# Mutations in a minibinder against a cupin type-2 domain-containing protein

Target, a cupin type-2 domain-containing protein: MPIIDHADVSWAPAMERVRERYLVSKAQGTESLTIKEVEISPGWENRLHTHPVDVSIQVMAGAIQALVGEEVRTVRAGTTLLIPPGVPHQLINHLWTPAMLLVTYPSAELETDNLD

Starting binder: SNYIYNSEVGIYYYKDTKTFVYKDEDGPIEMTKEEIVDFIIKKAKEGDPRFKWLAKYSKKQLEAFADSLEQNHSGEI

Predicted complex (target, then binder):
Amino acid sequence: MPIIDHADVSWAPAMERVRERYLVSKAQGTESLTIKEVEISPGWENRLHTHPVDVSIQVMAGAIQALVGEEVRTVRAGTTLLIPPGVPHQLINHLWTPAMLLVTYPSAELETDNLD
Amino acid sequence: SNYIYNSEVGIYYYKDTKTFVYKDEDGPIEMTKEEIVDFIIKKAKEGDPRFKWLAKYSKKQLEAFADSLEQNHSGEI
Repeated sequence: MPIIDHADVSWAPAMERVRERYLVSKAQGTESLTIKEVEISPGWENRLHTHPVDVSIQVMAGAIQALVGEEVRTVRAGTTLLIPPGVPHQLINHLWTPAMLLVTYPSAELETDNLD
Repeated sequence: SNYIYNSEVGIYYYKDTKTFVYKDEDGPIEMTKEEIVDFIIKKAKEGDPRFKWLAKYSKKQLEAFADSLEQNHSGEI
């Protein structure tokens, strides 16, 4: 029975302005669930894309702009985004502080289909 | 597809041979896991535009980054 102490989990780069750490993944003995923390520094946005599975994005600190379908919303700490399979979305941090996200999806790897 | 491509650093990973490939102007450079970590450190120290953002990370953190290059880890969440 794995018990994951966050103090033992190191941050690693994911891309420029983005770092992440995996709390639940293959490294902790599962292929059916991933939970990771993601820190997004100011000045970052990803591409418009979809996933073939549900993705849950909880805003733990700061704020982020989310484009879902045709709607853009600013989402702050204390909010969860549920992004169903096939739904186009994009995340944007044009603010001055980092956004801290808790990301959950029901697979070992997250397939992505970029639309642009 | 039999490879994974990371566009941030321009590195391919081929699952069947467990090799990393960086396409240089002088041709492809094939590397093992240990070699790719040292390569990334070198490129970052040289200030290469694709790698310089990685200069602030420790070797242990860059080992974790190299692990992610073996998987279909998209930064698109």

All structures and outcomes below were predicted by computation, and none was measured at the bench.

1. Mutating S to N at position 68, in the binder's second helix, was predicted to improve binding. Serine had made no steady contact, whereas the longer asparagine lay against target Y22, which probably explains the gain. At the binder's tail, the E76 backbone gained a hydrogen bond to target T112, and the I77 backbone exchanged target N46 for H89. This design became the template, the best so far and the basis for further mutations.

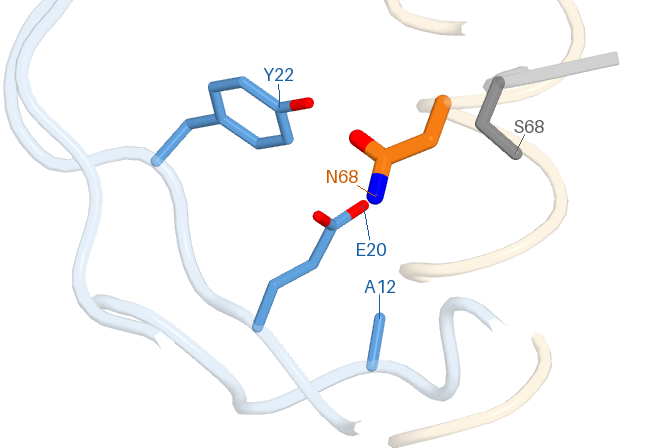
S to N at position 68 with target A12, E20 and Y22, showing the old side chain in gray, the new in orange and target residues in blue. In every panel, a dashed line is a polar contact in that particular model; some don't hold up in repeat predictions, and the text doesn't count them.

2. I to V at position 4, in the first strand, and K to R at loop position 15 left predicted affinity about the same. Neither residue at position 4 had a steady target contact. R15 formed a new salt bridge with target E109, while binder N72 switched to bonding that glutamate through its backbone, so the changes may have offset each other. The template was kept.

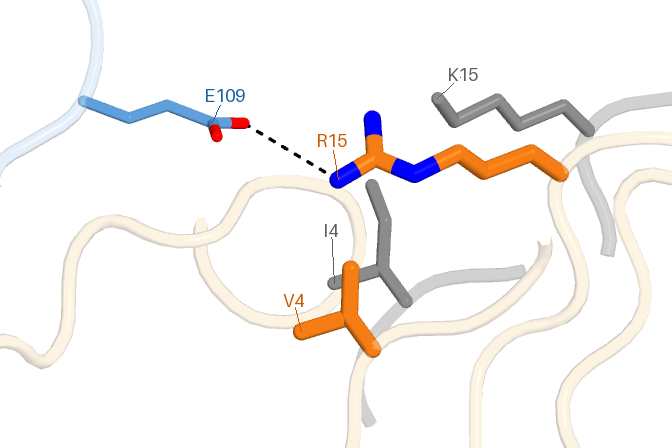
I to V at position 4 and K to R at position 15, with target E109.

3. With L to K at position 54 and E to A at position 76, both in loops, predicted affinity fell sharply. L54 had rested on target P13, and E76 on target H49 and T112. A charge beside proline or a shortened tail side chain could each be costly, but the complex could not be modelled reliably, and the cause remained open.

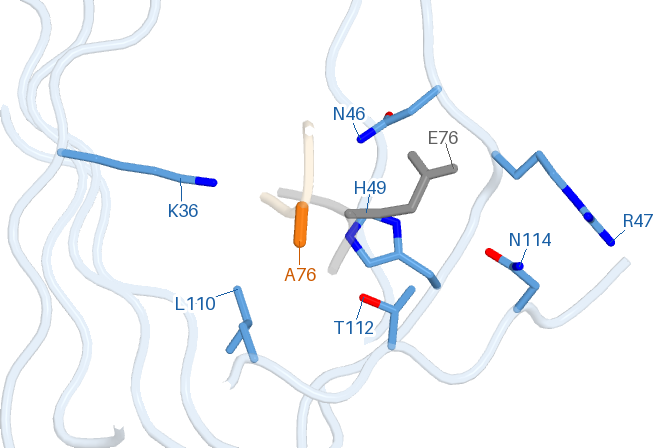
E to A at position 76, with target residues including H49 and T112.

4. N to V at position 72, just past the second helix, was predicted to impair binding severely. Valine touched target E109 and L110 but lacked asparagine's hydrogen bond to E109. Further along, binder H73 left target Y22, and the E76 backbone lost its bond to target T112. The branched side chain may have restricted the backbone and misdirected the tail.

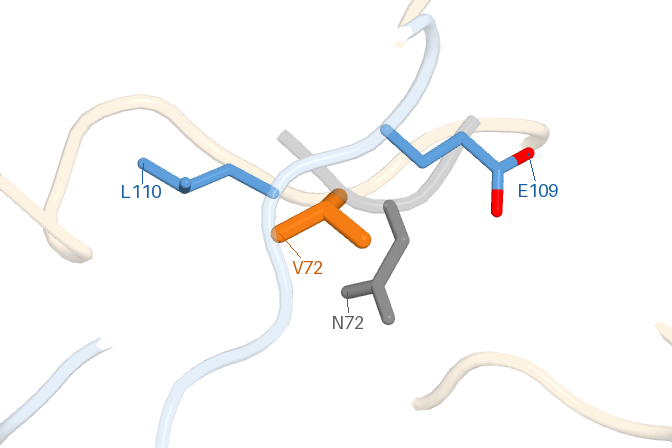
N to V at position 72 with target E109 and L110, the old binder superimposed on the new pose.

5. Reverting N to S at position 68, together with E to Q at position 76, lowered predicted affinity greatly. S68 gave up target Y22 and only grazed E20, and binder N72 lost its hydrogen bond to target E109. Q76 added contacts with target N46 and R47. Given design 1, the reversion probably contributed, but the glutamine's own effect was unresolved.

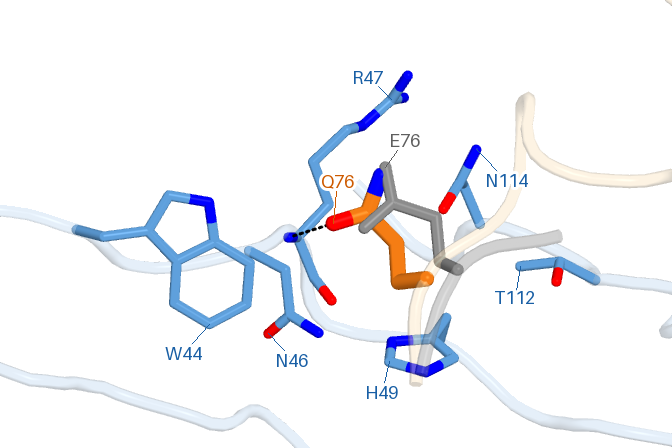
E to Q at position 76, with target N46, R47, H49 and T112.

6. Q to L at position 61 in the second helix, N to R at position 72 and I to N at terminal position 77 brought a steep fall in predicted affinity. No dependable pose emerged. In the template, I77 had nestled among target V38, L91 and V103, nonpolar strand residues that should suit asparagine poorly. That mismatch was a plausible cause, though the other mutations could not be excluded.

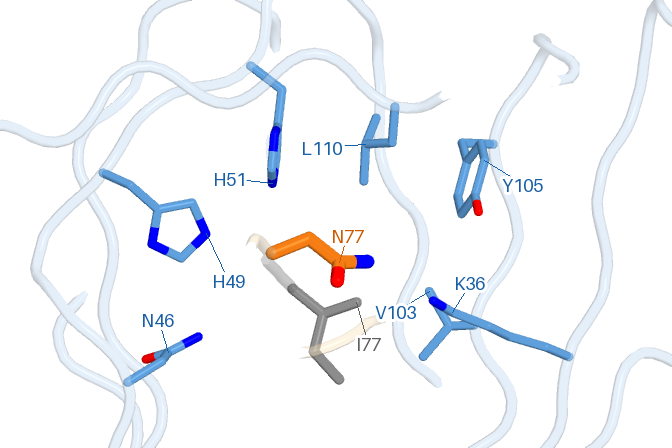
I to N at position 77, with target residues including H49, H51 and V103.

7. A to L at position 64 and F to N at position 65, both in the second helix, plus I to L at position 77, were predicted to impair binding greatly. A64 had skimmed target S10, W11 and A12, and F65 had covered target P13. Crowding, loss of the aromatic ring or a reshaped terminal side chain might each have mattered, but the binder's placement was too uncertain to tell.

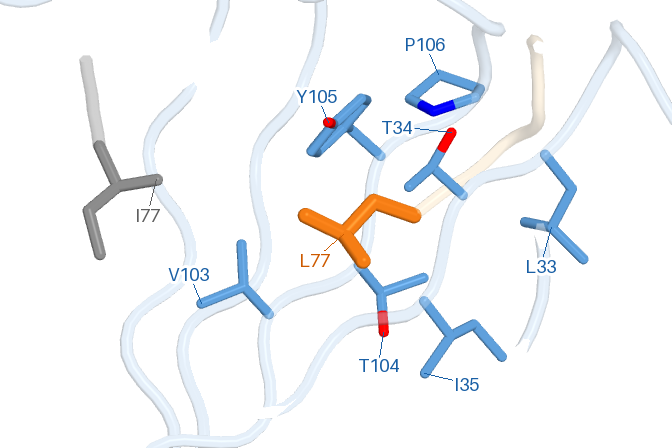
I to L at position 77, overlaid on the template's pose, with target residues including I35, V103 and Y105.

8. Predicted affinity dropped steeply with the loop mutations W to Q at position 53, Y to I at position 57 and N to S at position 72. W53 had spanned target P13 through E16, Y57 had also met P13, and N72 had bonded to target E109. Removing the aromatic rings probably eroded the packing around the proline, although no trustworthy pose was available to confirm it.

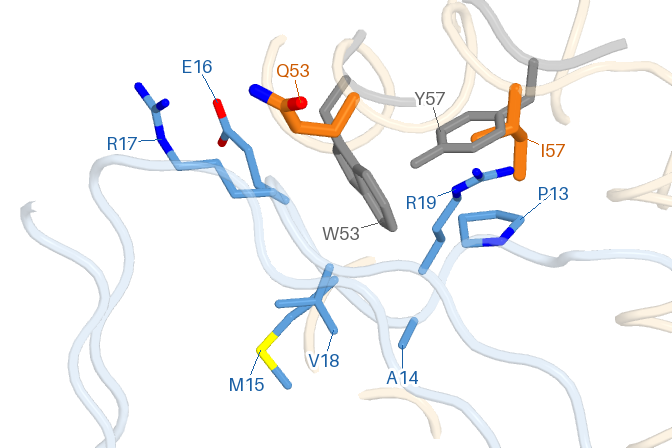
W to Q at position 53 and Y to I at position 57, overlaid on the template's pose, with target P13 through R19.

9. Q to E at position 61 made little difference to predicted affinity. Both side chains only brushed target W11, A12 and P13, suggesting that this peripheral site could accept a negative charge. Design 1 remained the template.

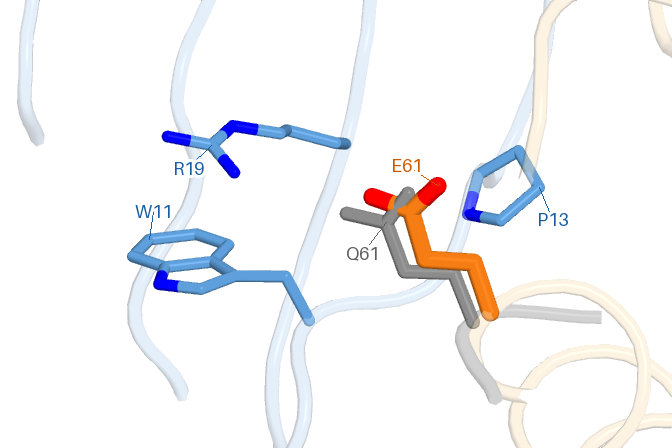
Q to E at position 61, with target W11, P13 and R19.

10. N to I at position 68 was predicted to impair binding severely. Isoleucine leaned on target E20 instead of Y22, placing a nonpolar group beside an acidic residue. Binder N72 lost its hydrogen bond to target E109, and E76 lost its packing with target H49 and its backbone bond to T112. As serine had also done worse, this site appeared to favor asparagine's combination of reach and polarity.

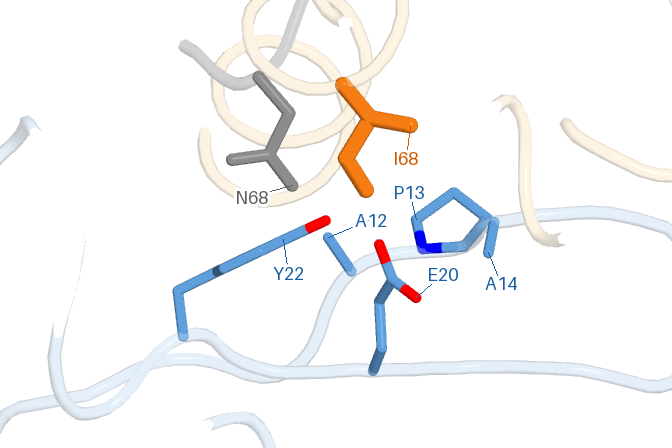
N to I at position 68, with target residues including E20 and Y22.

11. Y to V at position 57, L to K at position 62 in the second helix and I to A at position 77 caused a large fall in predicted affinity. Binder positions 54, 57 and 62 all lost touch with target P13, although Q61 settled against it. A77 still made backbone hydrogen bonds and touched target I57 and V103, but no longer reached V38 or L91. Poorer packing at either site could explain the loss.

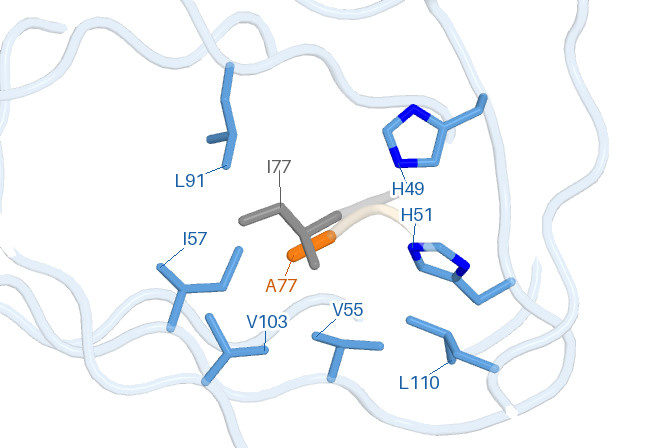
I to A at position 77, with target H49, H51, I57, L91 and V103.

12. Combining Y to H at position 57 with I to M at position 77 lowered predicted affinity sharply. Histidine offered a smaller, more polar ring to target P13, and methionine a more flexible chain to the pocket around target V103. Without a reliable model of the complex, either explanation remained conjecture.

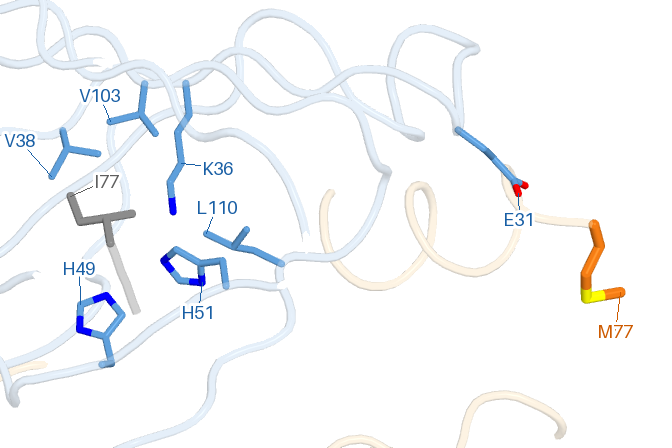
I to M at position 77, overlaid on the template's pose, with target V38, H49, H51 and V103.

13. W to V at position 53 was predicted to impair binding drastically, and the binder could no longer be placed with confidence. Valine was presumably too small to replace the broad indole ring lying across target P13, A14, M15 and E16. Unlike design 8, this design isolated the importance of W53.

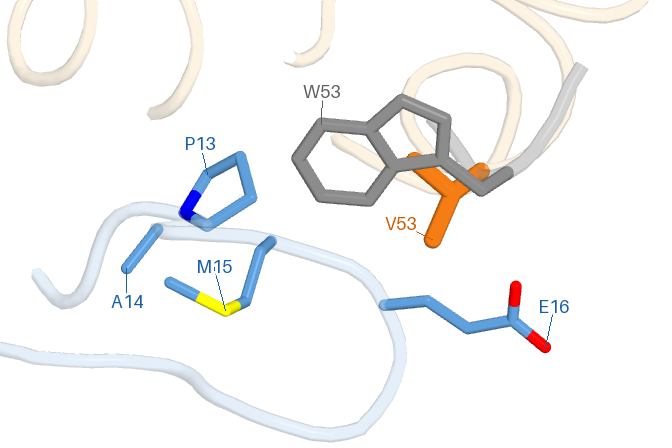
W to V at position 53, with target P13, A14, M15 and E16.

14. With Q to E at position 61, Q to N at position 71 at the end of the second helix, and N to G at position 72, predicted affinity rose. E61 stayed peripheral, N71 settled against target K26, which glutamine had only grazed, and G72 gave up the hydrogen bond to target E109. In the tail, I77 gained target W44, while E76 exchanged its H49 packing and its backbone bonds to target H51 and T112 for a backbone bond to K36. Because E61 alone had been neutral, the gain probably involved N71, G72 or both, perhaps with glycine letting the tail reseat. This design became the template.

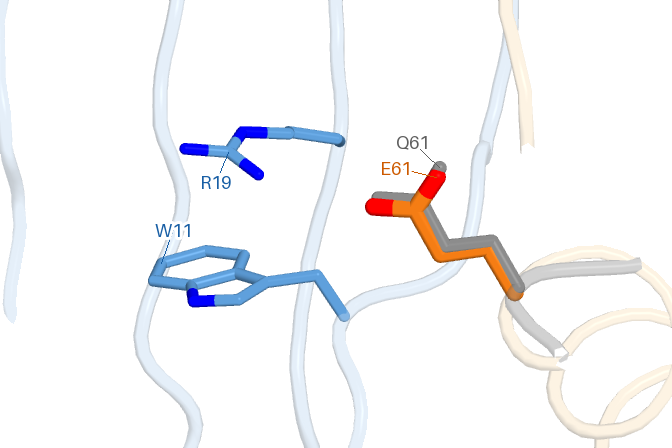
Q to E at position 61, with target W11 and R19.

15. Y to K at position 57 and F to R at position 65 sent predicted affinity far below that of the new template. Both rings had pressed against target P13, and flexible, charged chains were probably poor substitutes. No credible pose was obtained, and the two effects could not be separated.

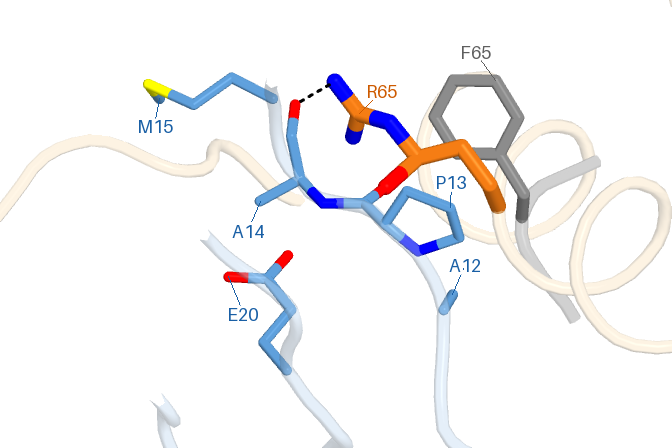
F to R at position 65, with target A12 through M15 and E20.

16. G to N at position 10, in the second strand, left predicted binding essentially unchanged. Neither residue made a lasting contact with the target, and the mutation was not carried forward.

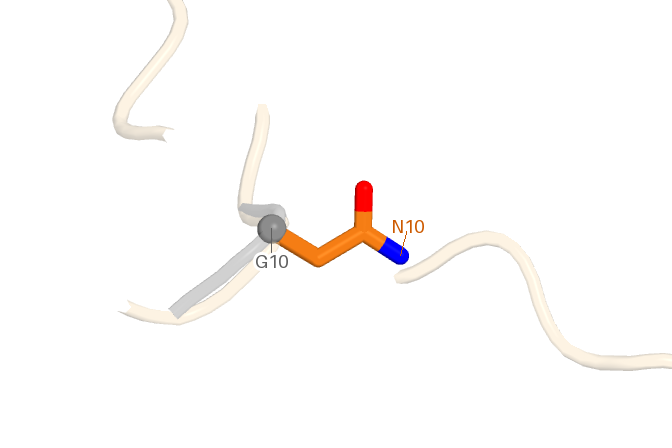
G to N at position 10, with no target residue near enough to draw.

17. I to V at position 4 and K to R at position 15, now applied to design 14, were predicted to improve binding. V4 had no steady contact, and R15 again formed a salt bridge with target E109. Binder N6 and E8 gained hydrogen bonds to the backbones of target A14 and E16, respectively, although E8 approached the like charge of E16 and binder I77 lost target L91 and V103. The contrast with design 2 suggested that G72 had left E109 freer to pair with arginine, but R15 was never tested without V4. Both were kept.

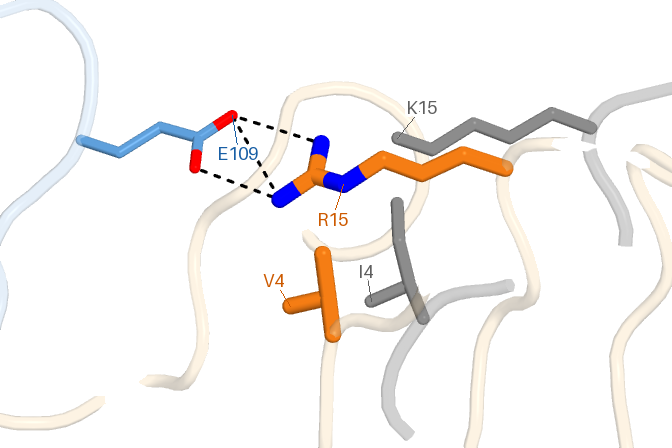
I to V at position 4 and K to R at position 15, with target E109.

Design 17 was the best overall, with predicted affinity far above that of the starting binder: SNYVYNSEVGIYYYRDTKTFVYKDEDGPIEMTKEEIVDFIIKKAKEGDPRFKWLAKYSKKELEAFADNLENGHSGEI

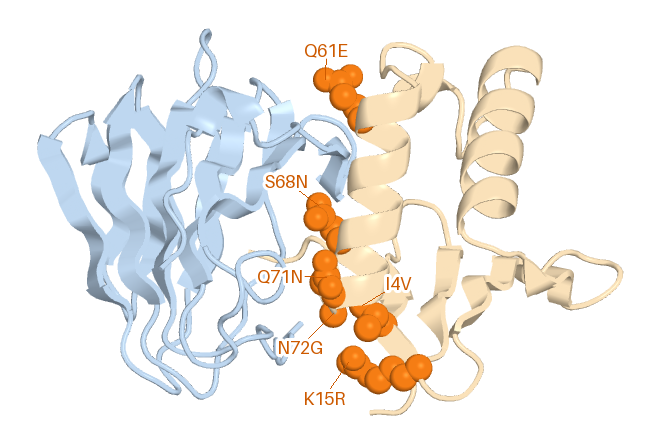
The final complex, with the target in pale blue, the binder in pale orange and side chains that differ from the start as orange spheres.

The predictions favored a binder that covered target P13 and its neighbours with aromatic and nonpolar side chains: W53, L54, Y57 and F65. The evidence was clearest for the large ring of W53, since the others were changed only in combination. At a second site, they favored a tail whose E76 and I77 offered backbone hydrogen bonds, with the isoleucine against target V38 and W44. Every design that altered either tail residue fared far worse, though each also carried other mutations.

Between these sites, the favored arrangement was asparagine at position 68 against target Y22, followed by N71 with a flexible G72. In that setting, R15, introduced with V4, supplied a positive partner for target E109. Binder positions 10 and 61 tolerated the polar substitutions tried alone. The predictions argued against shrinking or charging the side chains around target P13, replacing the terminal isoleucine, and placing branched nonpolar residues at binder positions 68 or 72.